The target is a PemK/MazF family toxin from a type II toxin-antitoxin system of Bacillota, and the binder is a 121-residue nanobody. The structures and binding outcomes described here are all predictions, with no measured affinities behind them.

Target sequence: MKYDVYGIYLINFKNNTGGELSGNHYAVVLTNIRKECKTFLVAPITSKKPGKKYRNGITINCLKYQQNPTNDKAFIMVDKIREVSKFRVYGDKQYDLDSDDIAKLKESMAKVLNLQ

Starting nanobody: EVQLVESGGGTVQPGGSLRLSCEVSGTIGRHNLMGWDRQAPGKQRELVATIFSNGRTDYADSVKGRFAISRDKDKNTVYLEMNNLKPEDTAVYYCDVDWASPNSWDPEHSWGQGTQVTVSS

This is the structural model for those sequences.
Amino acid sequence: MKYDVYGIYLINFKNNTGGELSGNHYAVVLTNIRKECKTFLVAPITSKKPGKKYRNGITINCLKYQQNPTNDKAFIMVDKIREVSKFRVYGDKQYDLDSDDIAKLKESMAKVLNLQ
Amino acid sequence: EVQLVESGGGTVQPGGSLRLSCEVSGTIGRHNLMGWDRQAPGKQRELVATIFSNGRTDYADSVKGRFAISRDKDKNTVYLEMNNLKPEDTAVYYCDVDWASPNSWDPEHSWGQGTQVTVSS
């Protein structure tokens, strides 16, 4: 199996224009319904910086996943969920979300997508 | 620190060829991508070509079949072979590199200063 749902991978968003995310980001794979599909949905992750507001997503503890993080917290951007080609992924799975963060992510997705 | 130096730009006639080179100094992570962007006067910067650390390549539709990106895996040098050049390819071409850090969720990124390519009839 090439891609695990709730696995964290490196994704290239470089062909974006305007106010979209650009560059390479860690992202959580949210779907992998059929292996023949050339695309999947992902949620990008960013480090949380002091004084910056983060909305419509979940906060995770960096020390669960990284050994020497430069920031204590990271943010999974649920309002930035997007379809990407599987060819934009490079490298192997970097991390697996733990069960607590998966539960928080599911709850956040339900709220952002108006499924409550 | 990571630094990038582009070379190989110049002026050519339509249908001509150029080869751009970009030397990357410093240490980058093994999970990386290198590429070329371009910017014509008054236009937004656009992606031209990308090469991933696993050897995969990606191209803008406007250059497919005419441009080829490659890298020298021993020297962290990336190349752009540009063939059948058109006036629309006139731009400053920038080399860039992105790589993952295990200490941040955001990518590390560096750009070069650019090299001018002019295609004039």
């Amino acid at each position: 199996m090439k891609y695990d749902v709730y696995g964290i991978y490196l994704i290239n968003f470089k062909n974006n224009t305007g106010g979209e995310l650009s560059g390479n980001h860690y992202a959580v794979v949210l779907t992998n319904i059929r292996k023949e599909c050339k695309t999947f949905l992902v949620a990008p992750i960013t480090s949380k910086k002091p004084g910056k507001k983060y909305r419509n997503g979940i906060t995770i503890n960096c020390l669960k996943y990284q050994q020497n993080p430069t920031n204590d917290k990271a943010f999974i951007m649920v309002d930035k969920i997007r379809e990407v080609s599987k060819f934009r992924v490079y490298g192997d799975k970097q991390y697996d979300l733990d069960s607590d963060d998966i539960a928080k992510l599911k709850e956040s997705m339900a709220k952002v997508l108006n499924l409550q | 620190e990571v630094q990038l130096v582009e070379s190989g730009g110049g002026t050519v006639q339509p249908g001509g060829s150029l080869r751009l080179s970009c030397e990357v100094s410093g240490t980058i992570g093994r999970h990386n991508l290198m590429g070329w962007d371009r910017q014509a006067p008054g236009k937004q910067r656009e992606l031209v070509a990308t090469i991933f650390s696993n050897g995969r390549t990606d191209y803008a539709d406007s250059v497919k079949g005419r441009f080829a990106i490659s890298r020298d895996k021993d020297k962290n040098t990336v190349y752009l072979e540009m063939n059948n050049l058109k006036p629309e390819d006139t731009a400053v071409y920038y080399c860039d590199v992105d790589w993952a850090s295990p200490n941040s969720w955001d990518p590390e990124h560096s750009w070069g200063q650019g090299t001018q390519v002019t295609v004039s009839s």

Residues are numbered sequentially along each chain, without an antibody numbering scheme. The starting design reaches the target with all three binding loops. In CDR3, Trp105 sits among target residues including Ile8, Tyr26, Ile45, Ile60, Tyr65 and Tyr95, while its neighbors hydrogen-bond to target Ser47, Gln66 and Thr70. From CDR1 and CDR2, Leu33 and Phe52 lie against target Asn12 and Tyr90, and Arg56 reaches target Phe87.

All mutations are in the nanobody. Each variant is built on and compared with the baseline, the best design up to that point.

Q: What happens with Arg56His, Ala100Val and Asn103Lys?

A: Predicted binding is weaker, and the baseline stays. In CDR2, the shorter His56 still touches target Phe87 but loses arginine's hydrogen bonds to the backbone of target Phe87 and Val89. Val100 and Lys103 only reproduce the old contacts, and the binder's Ser101 and Ser104 each lose a hydrogen bond. These polar losses may explain the decline.

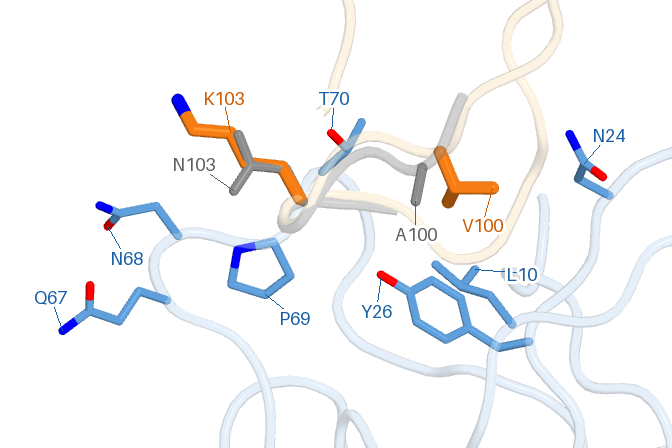
Asn103Lys and Ala100Val near target Leu10, Tyr26, Asn68 and Thr70, with old side chains in gray, new ones in orange and target residues in blue. Throughout, dashed lines are the polar contacts of just the one model drawn; the description keeps to bonds found in a majority of the models.

Q: How does the CDR3 pair Asp98Leu and Trp105Ile fare?

A: The calculation strongly disfavors it, and neither mutation is kept. No reliable binding arrangement emerges, so new contacts cannot be read. Isoleucine is probably too small to fill the pocket around Trp105, though placing leucine near polar target Asn24 may also contribute.

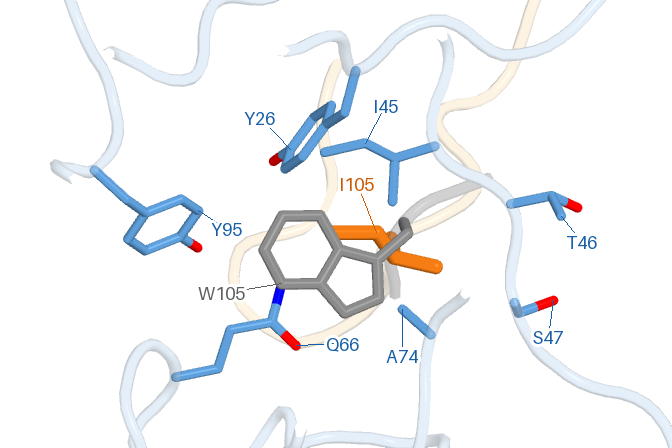
Trp105Ile with target Tyr26, Ile45, Ala74 and Tyr95.

Q: What about Ser101Asn, Asn103Arg and Trp105Phe?

A: Predicted binding is stronger, and all three enter the baseline. Phe105 gives up tryptophan's hydrogen bond to target Gln66 but keeps most of its hydrophobic surroundings. Arg103 adds a hydrogen bond to the backbone of target Asn68 and rests against target Thr70, while Asn101 preserves the backbone bond to target Tyr26. The binder's Asp98 also gains a salt bridge to target Lys14. The credit cannot be divided from this variant alone.

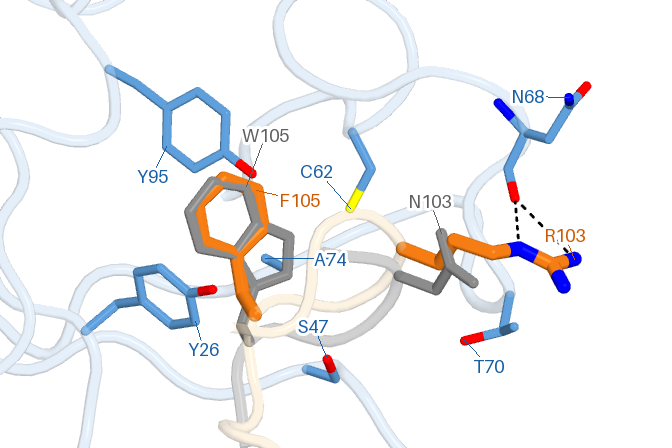
Trp105Phe and Asn103Arg with target Tyr26, Asn68, Thr70 and Tyr95.

Q: What follows from Pro102Gly, Ser104Tyr and Phe105Pro?

A: The set is predicted to be severely damaging and is dropped. The model finds no dependable placement for the nanobody. Proline removes the aromatic ring from the pocket, tyrosine replaces a small residue bonded to target Ser47, and glycine loosens the backbone. Any of these could disrupt CDR3.

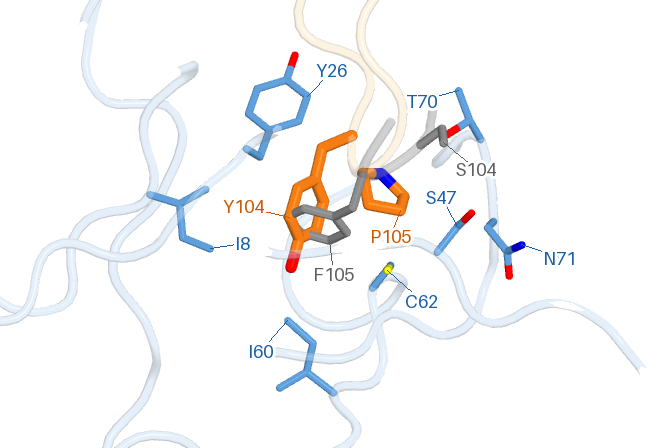
Phe105Pro and Ser104Tyr with target Tyr26, Ser47, Ile60 and Thr70.

Q: What do His31Asn and Asp98Ser do?

A: The pair is favored by the calculation and becomes part of the baseline. Asn31 in CDR1 keeps histidine's contact with target Gly91 and its hydrogen bond to the backbone of target Asp92. Ser98 gives up the salt bridge to target Lys14, but its hydroxyl can reach both target Asn24 and Tyr90, which may suit this spot better. The binder's Asp58 also forms a salt bridge with target Arg88.

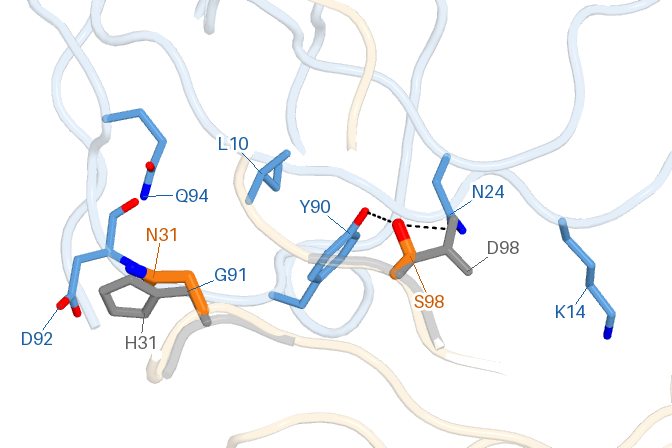
His31Asn and Asp98Ser with target Lys14, Asn24, Tyr90 and Asp92.

Q: How do Asn31Met, Pro102Thr and Pro107Ala compare?

A: Predicted binding is much weaker, so the baseline holds. Met31 lacks asparagine's amide and loses the bond to the backbone of target Asp92. Pro107 lay against target Leu10, Asn24, His25 and Tyr26, whereas alanine reaches only Asn24. Position 102 makes little contact either way, but removing two prolines may relax CDR3. Salt bridges to target Asp92 and Arg88 also disappear.

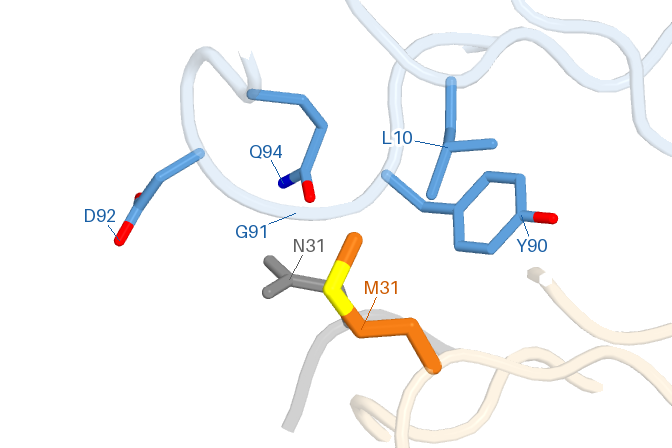
Asn31Met with target Gly91, Asp92 and Gln94.

Q: What is the effect of Asn31Thr with Ser104Asp?

A: The calculation disfavors this variant, and it is set aside. Thr31 contacts target Leu10 and Tyr90 in place of Gly91 and Asp92, and the same two salt bridges are lost. Asp104 hydrogen-bonds to target Ser47 and Thr70, but its backbone no longer bonds to target Gln66. The new interactions apparently do not repay the losses.

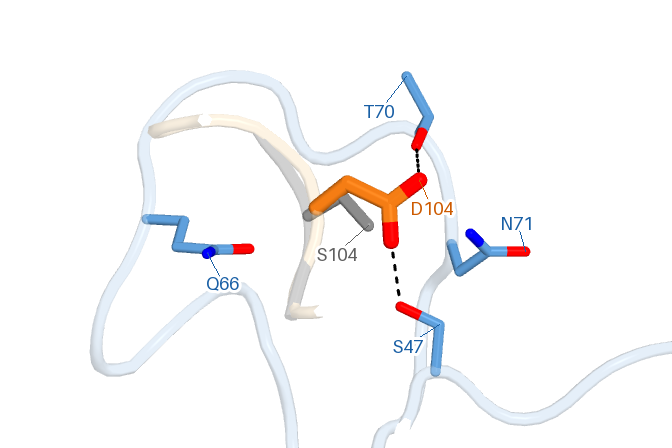
Ser104Asp with target Ser47, Gln66 and Thr70.

Q: Where do Trp99Met and Phe105Trp lead?

A: They are predicted to be tolerated, with about the same binding, and the baseline is unchanged. Position 99 only grazes the target. Trp105 regains its hydrogen bond to target Gln66, while the binder's Asp106 loses its bonds to target Ser47. The pocket seems to accept either large aromatic side chain.

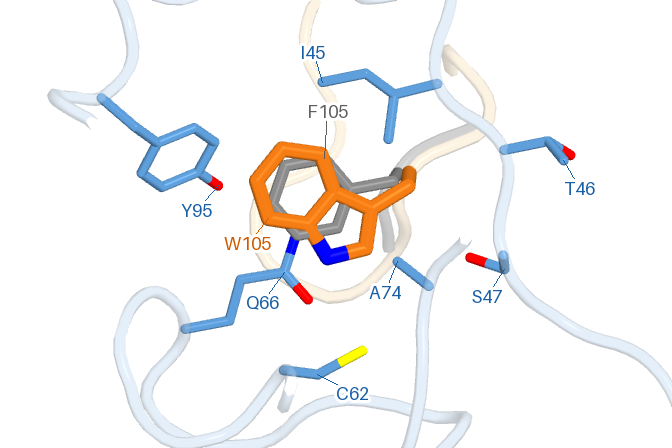
Phe105Trp with target Ile45, Ser47, Gln66 and Tyr95.

Q: And Ser104Asn together with Phe105His?

A: Predicted binding is weaker, and Ser104 and Phe105 remain. His105 hydrogen-bonds to target Tyr95 but loses contact with target Ile8, Ile60, Cys62 and Tyr65. A smaller, more polar ring probably fills this hydrophobic pocket poorly. Asn104 also trades the bond to target Ser47 for one to target Thr70.

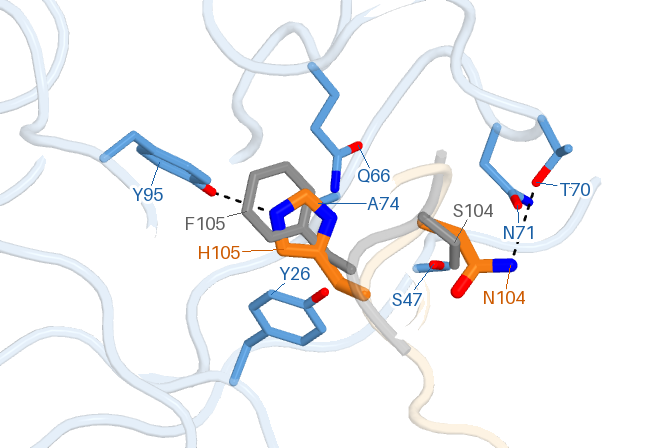
Phe105His and Ser104Asn with target Tyr26, Ser47, Thr70 and Tyr95.

Q: What comes of Phe52Tyr and Asp58Glu in CDR2?

A: The pair is predicted to be advantageous and joins the baseline. Tyr52 keeps the ring contacts with target Asn12, Arg88 and Tyr90, adds one with target Val89, and hydrogen-bonds to Asn12. Glu58 maintains the salt bridge to Arg88. The added hydroxyl is a plausible source of the gain, though glutamate's longer reach may also help.

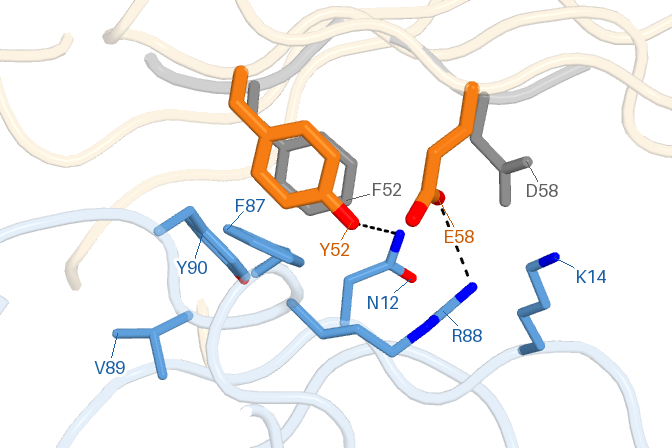
Phe52Tyr and Asp58Glu with target Asn12, Arg88, Val89 and Tyr90.

Q: How does the design respond to Ser98Leu and Arg103Gly?

A: Predicted binding falls sharply, and both are discarded. Leu98 cannot make serine's hydrogen bonds to target Asn24 and Tyr90. Gly103 retains the backbone bonds to target Thr70 but loses arginine's bond to target Asn68 and its side-chain contacts with both. The salt bridge from Glu58 to target Arg88 goes too, so the harm probably has several sources.

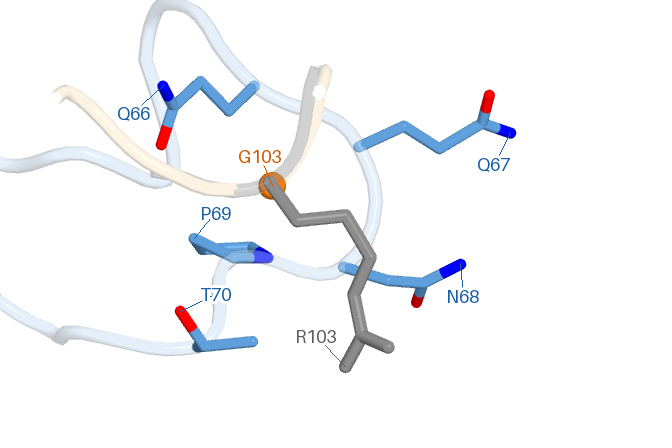
Arg103Gly with target Asn68, Pro69 and Thr70.

Q: What do Arg30Lys and Asn32Tyr do in CDR1?

A: Predicted binding is essentially unchanged, and the baseline stays. Lysine keeps the positive charge and the salt bridge to target Asp92. Tyr32, like asparagine, only brushes target Tyr90, so its larger ring finds little to engage.

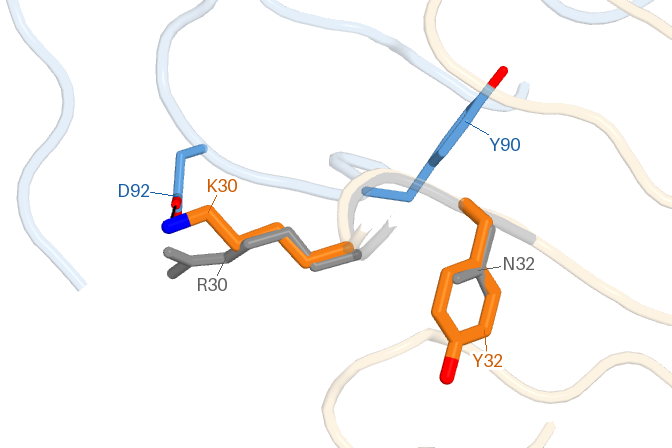
Arg30Lys and Asn32Tyr with target Tyr90 and Asp92.

Q: What happens when Arg30Lys comes with Arg103His and Pro107Asp?

A: This combination is predicted to be damaging and is not kept. His103 still bonds to target Asn68 and Thr70. Asp107 hydrogen-bonds to target His25 but abandons proline's contacts with target Leu10, Asn24 and Tyr26, and the binder's Ser98 loses both its hydrogen bonds. Lys30 now makes no lasting contact. Since lysine was tolerated before, the CDR3 mutations are the likelier cause.

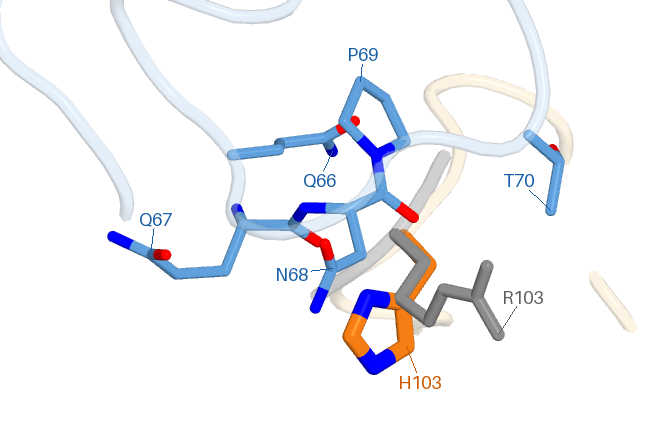
Arg103His with target Gln67, Asn68 and Thr70.

Q: What about Asn32Tyr paired with His109Glu?

A: The calculation shows no clear preference, so the baseline stands. Tyr32 again only skims target Tyr90. Glu109 in CDR3 comes marginally within reach of target Asn24, where histidine had no stable contact. Both positions appear peripheral.

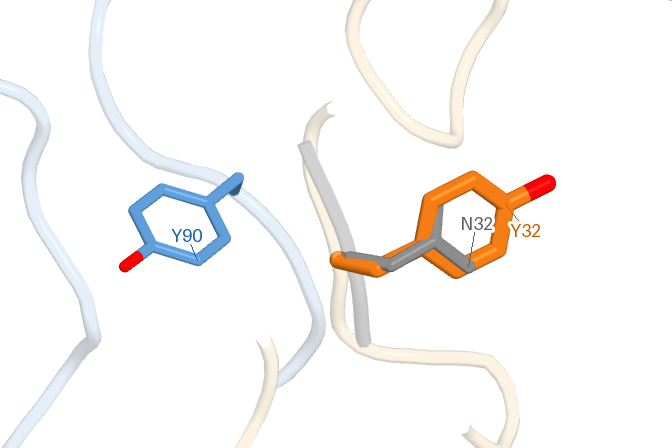
Asn32Tyr beside target Tyr90.

Q: How do Arg30Thr, Leu33Tyr and Asn101Ser perform?

A: They are strongly disfavored by the calculation and are left behind. Uncharged Thr30 loses the salt bridge to target Asp92, and the binder's Asn31 loses its hold on target Gly91 and Asp92. Tyr33 keeps leucine's contacts and adds target Asn24, though its bulk may displace CDR1. Ser101 preserves the backbone bond to target Tyr26.

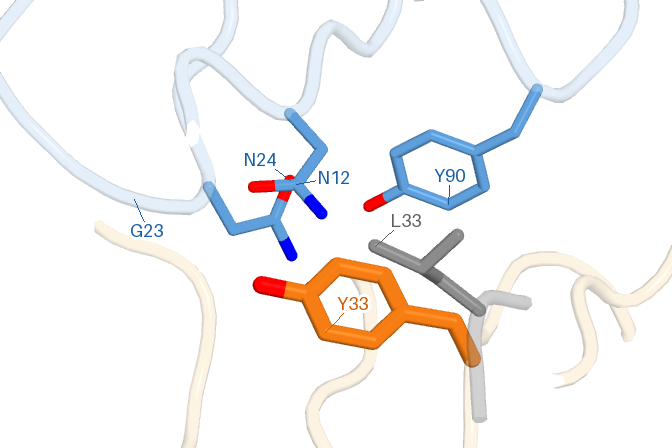
Leu33Tyr with target Asn12, Asn24 and Tyr90.

Q: What is the result of Tyr52Leu and Asp106Glu?

A: Predicted binding is weaker, and the baseline is retained. Leu52 touches only target Tyr90, losing the bond to target Asn12 and the ring's broad contact. Glu106 still bonds to the backbone of target Ser47 and adds target Thr46, but neighboring Phe105 loses its own backbone bond to Ser47. Either mutation could be responsible.

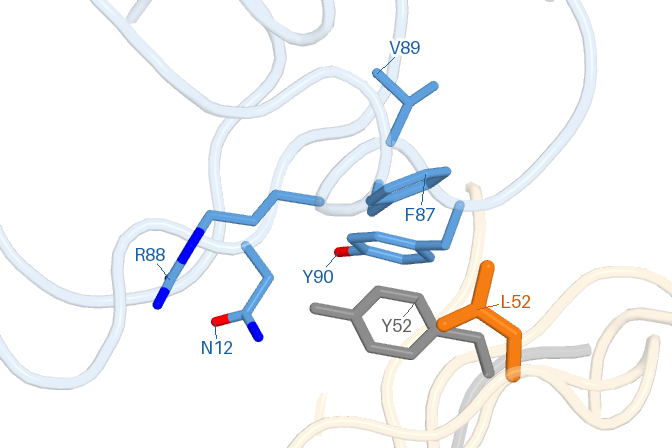
Tyr52Leu with target Asn12, Arg88, Val89 and Tyr90.

Q: What do Leu33Gly and Pro102Lys bring?

A: They are predicted to be highly damaging, and neither is carried forward. Without a side chain, Gly33 loses target Asn12 and nearly all contact with target Tyr90, which also loses its bond to the binder's Ser98. Lys102 touches the target as lightly as proline did, so any cost there may come through loop shape.

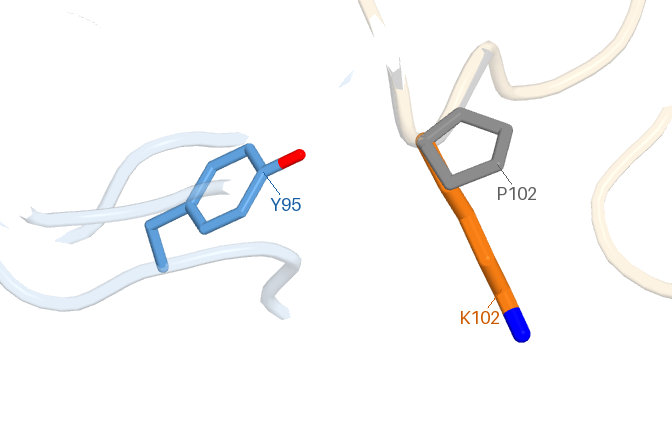
Pro102Lys near target Tyr95.

Q: How does Thr50Tyr with Ser104His turn out?

A: The calculation disfavors the pair, leaving the baseline in place. Tyr50 in CDR2 gains a hydrogen bond to target Lys14, where threonine hardly met the target. His104 contacts target Asn71 but loses the bond to target Ser47. Serine's small size may suit this part of the loop better.

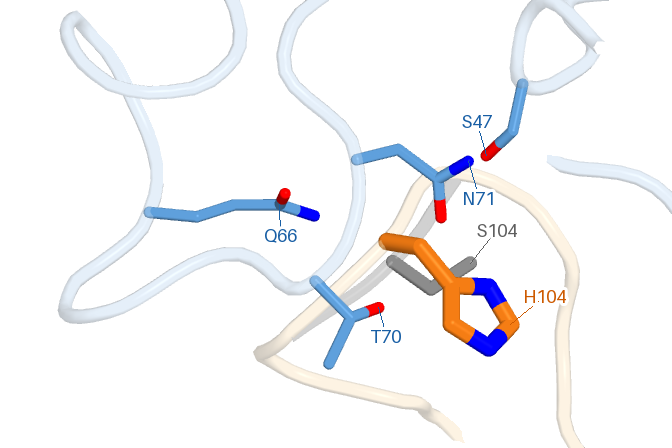
Ser104His with target Ser47, Gln66 and Asn71.

Q: What follows from Leu33Ile, Asn101Val and Ser104Gln?

A: Predicted binding is far weaker, and the variant is dropped. Ile33 and Val101 keep their predecessors' contacts, while Gln104 bonds to target Thr70 instead of Ser47. Elsewhere, the binder's Arg30 separates from target Asp92, and its Ser98 from target Tyr90. The contacts at the mutated positions do not explain so large a decline.

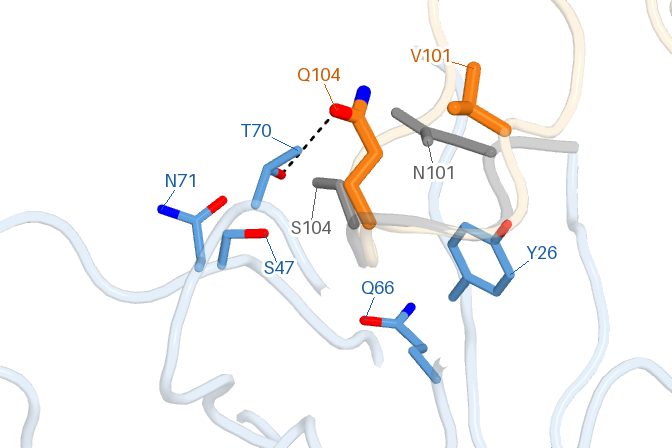
Ser104Gln and Asn101Val with target Tyr26, Ser47 and Thr70.

The best design overall carries His31Asn, Phe52Tyr, Asp58Glu, Asp98Ser, Ser101Asn, Asn103Arg and Trp105Phe. Its predicted binding is much stronger than that of the starting design, and its interface is modelled with confidence.

Final nanobody: EVQLVESGGGTVQPGGSLRLSCEVSGTIGRNNLMGWDRQAPGKQRELVATIYSNGRTEYADSVKGRFAISRDKDKNTVYLEMNNLKPEDTAVYYCDVSWANPRSFDPEHSWGQGTQVTVSS

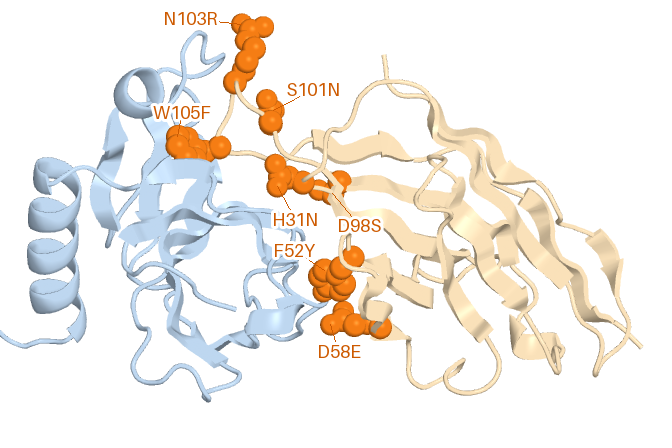
The whole final complex, with the target in pale blue, the binder in pale orange and side chains that differ from the start as orange spheres.

Against this target, the predictions favor a large aromatic residue, phenylalanine or tryptophan, at binder position 105, in the pocket lined by target Ile8, Tyr26, Ile45, Ile60 and Tyr95. Around it, they favor a small Ser104 and Asp106 bonding to target Ser47, Arg103 along target Asn68 and Thr70, and prolines at 102 and 107.

A second patch centers on target Tyr90. Here the predictions favor a small hydroxyl-bearing side chain at binder position 98, a medium-sized hydrophobic leucine at 33, and a tyrosine at 52 that can also bond to target Asn12. At the edges, a positive charge at binder position 30 and asparagine at 31 engage target Asp92, while an acidic residue at 58 meets target Arg88. Binder positions 32, 99 and 109 appear more forgiving.

The predictions argue against a nonaromatic or small polar residue at 105, anything larger than serine at 104, leucine at 98, and replacing Leu33 or either proline. These mutations always came with others, so the advice rests on recurring patterns, and no single cost has been isolated.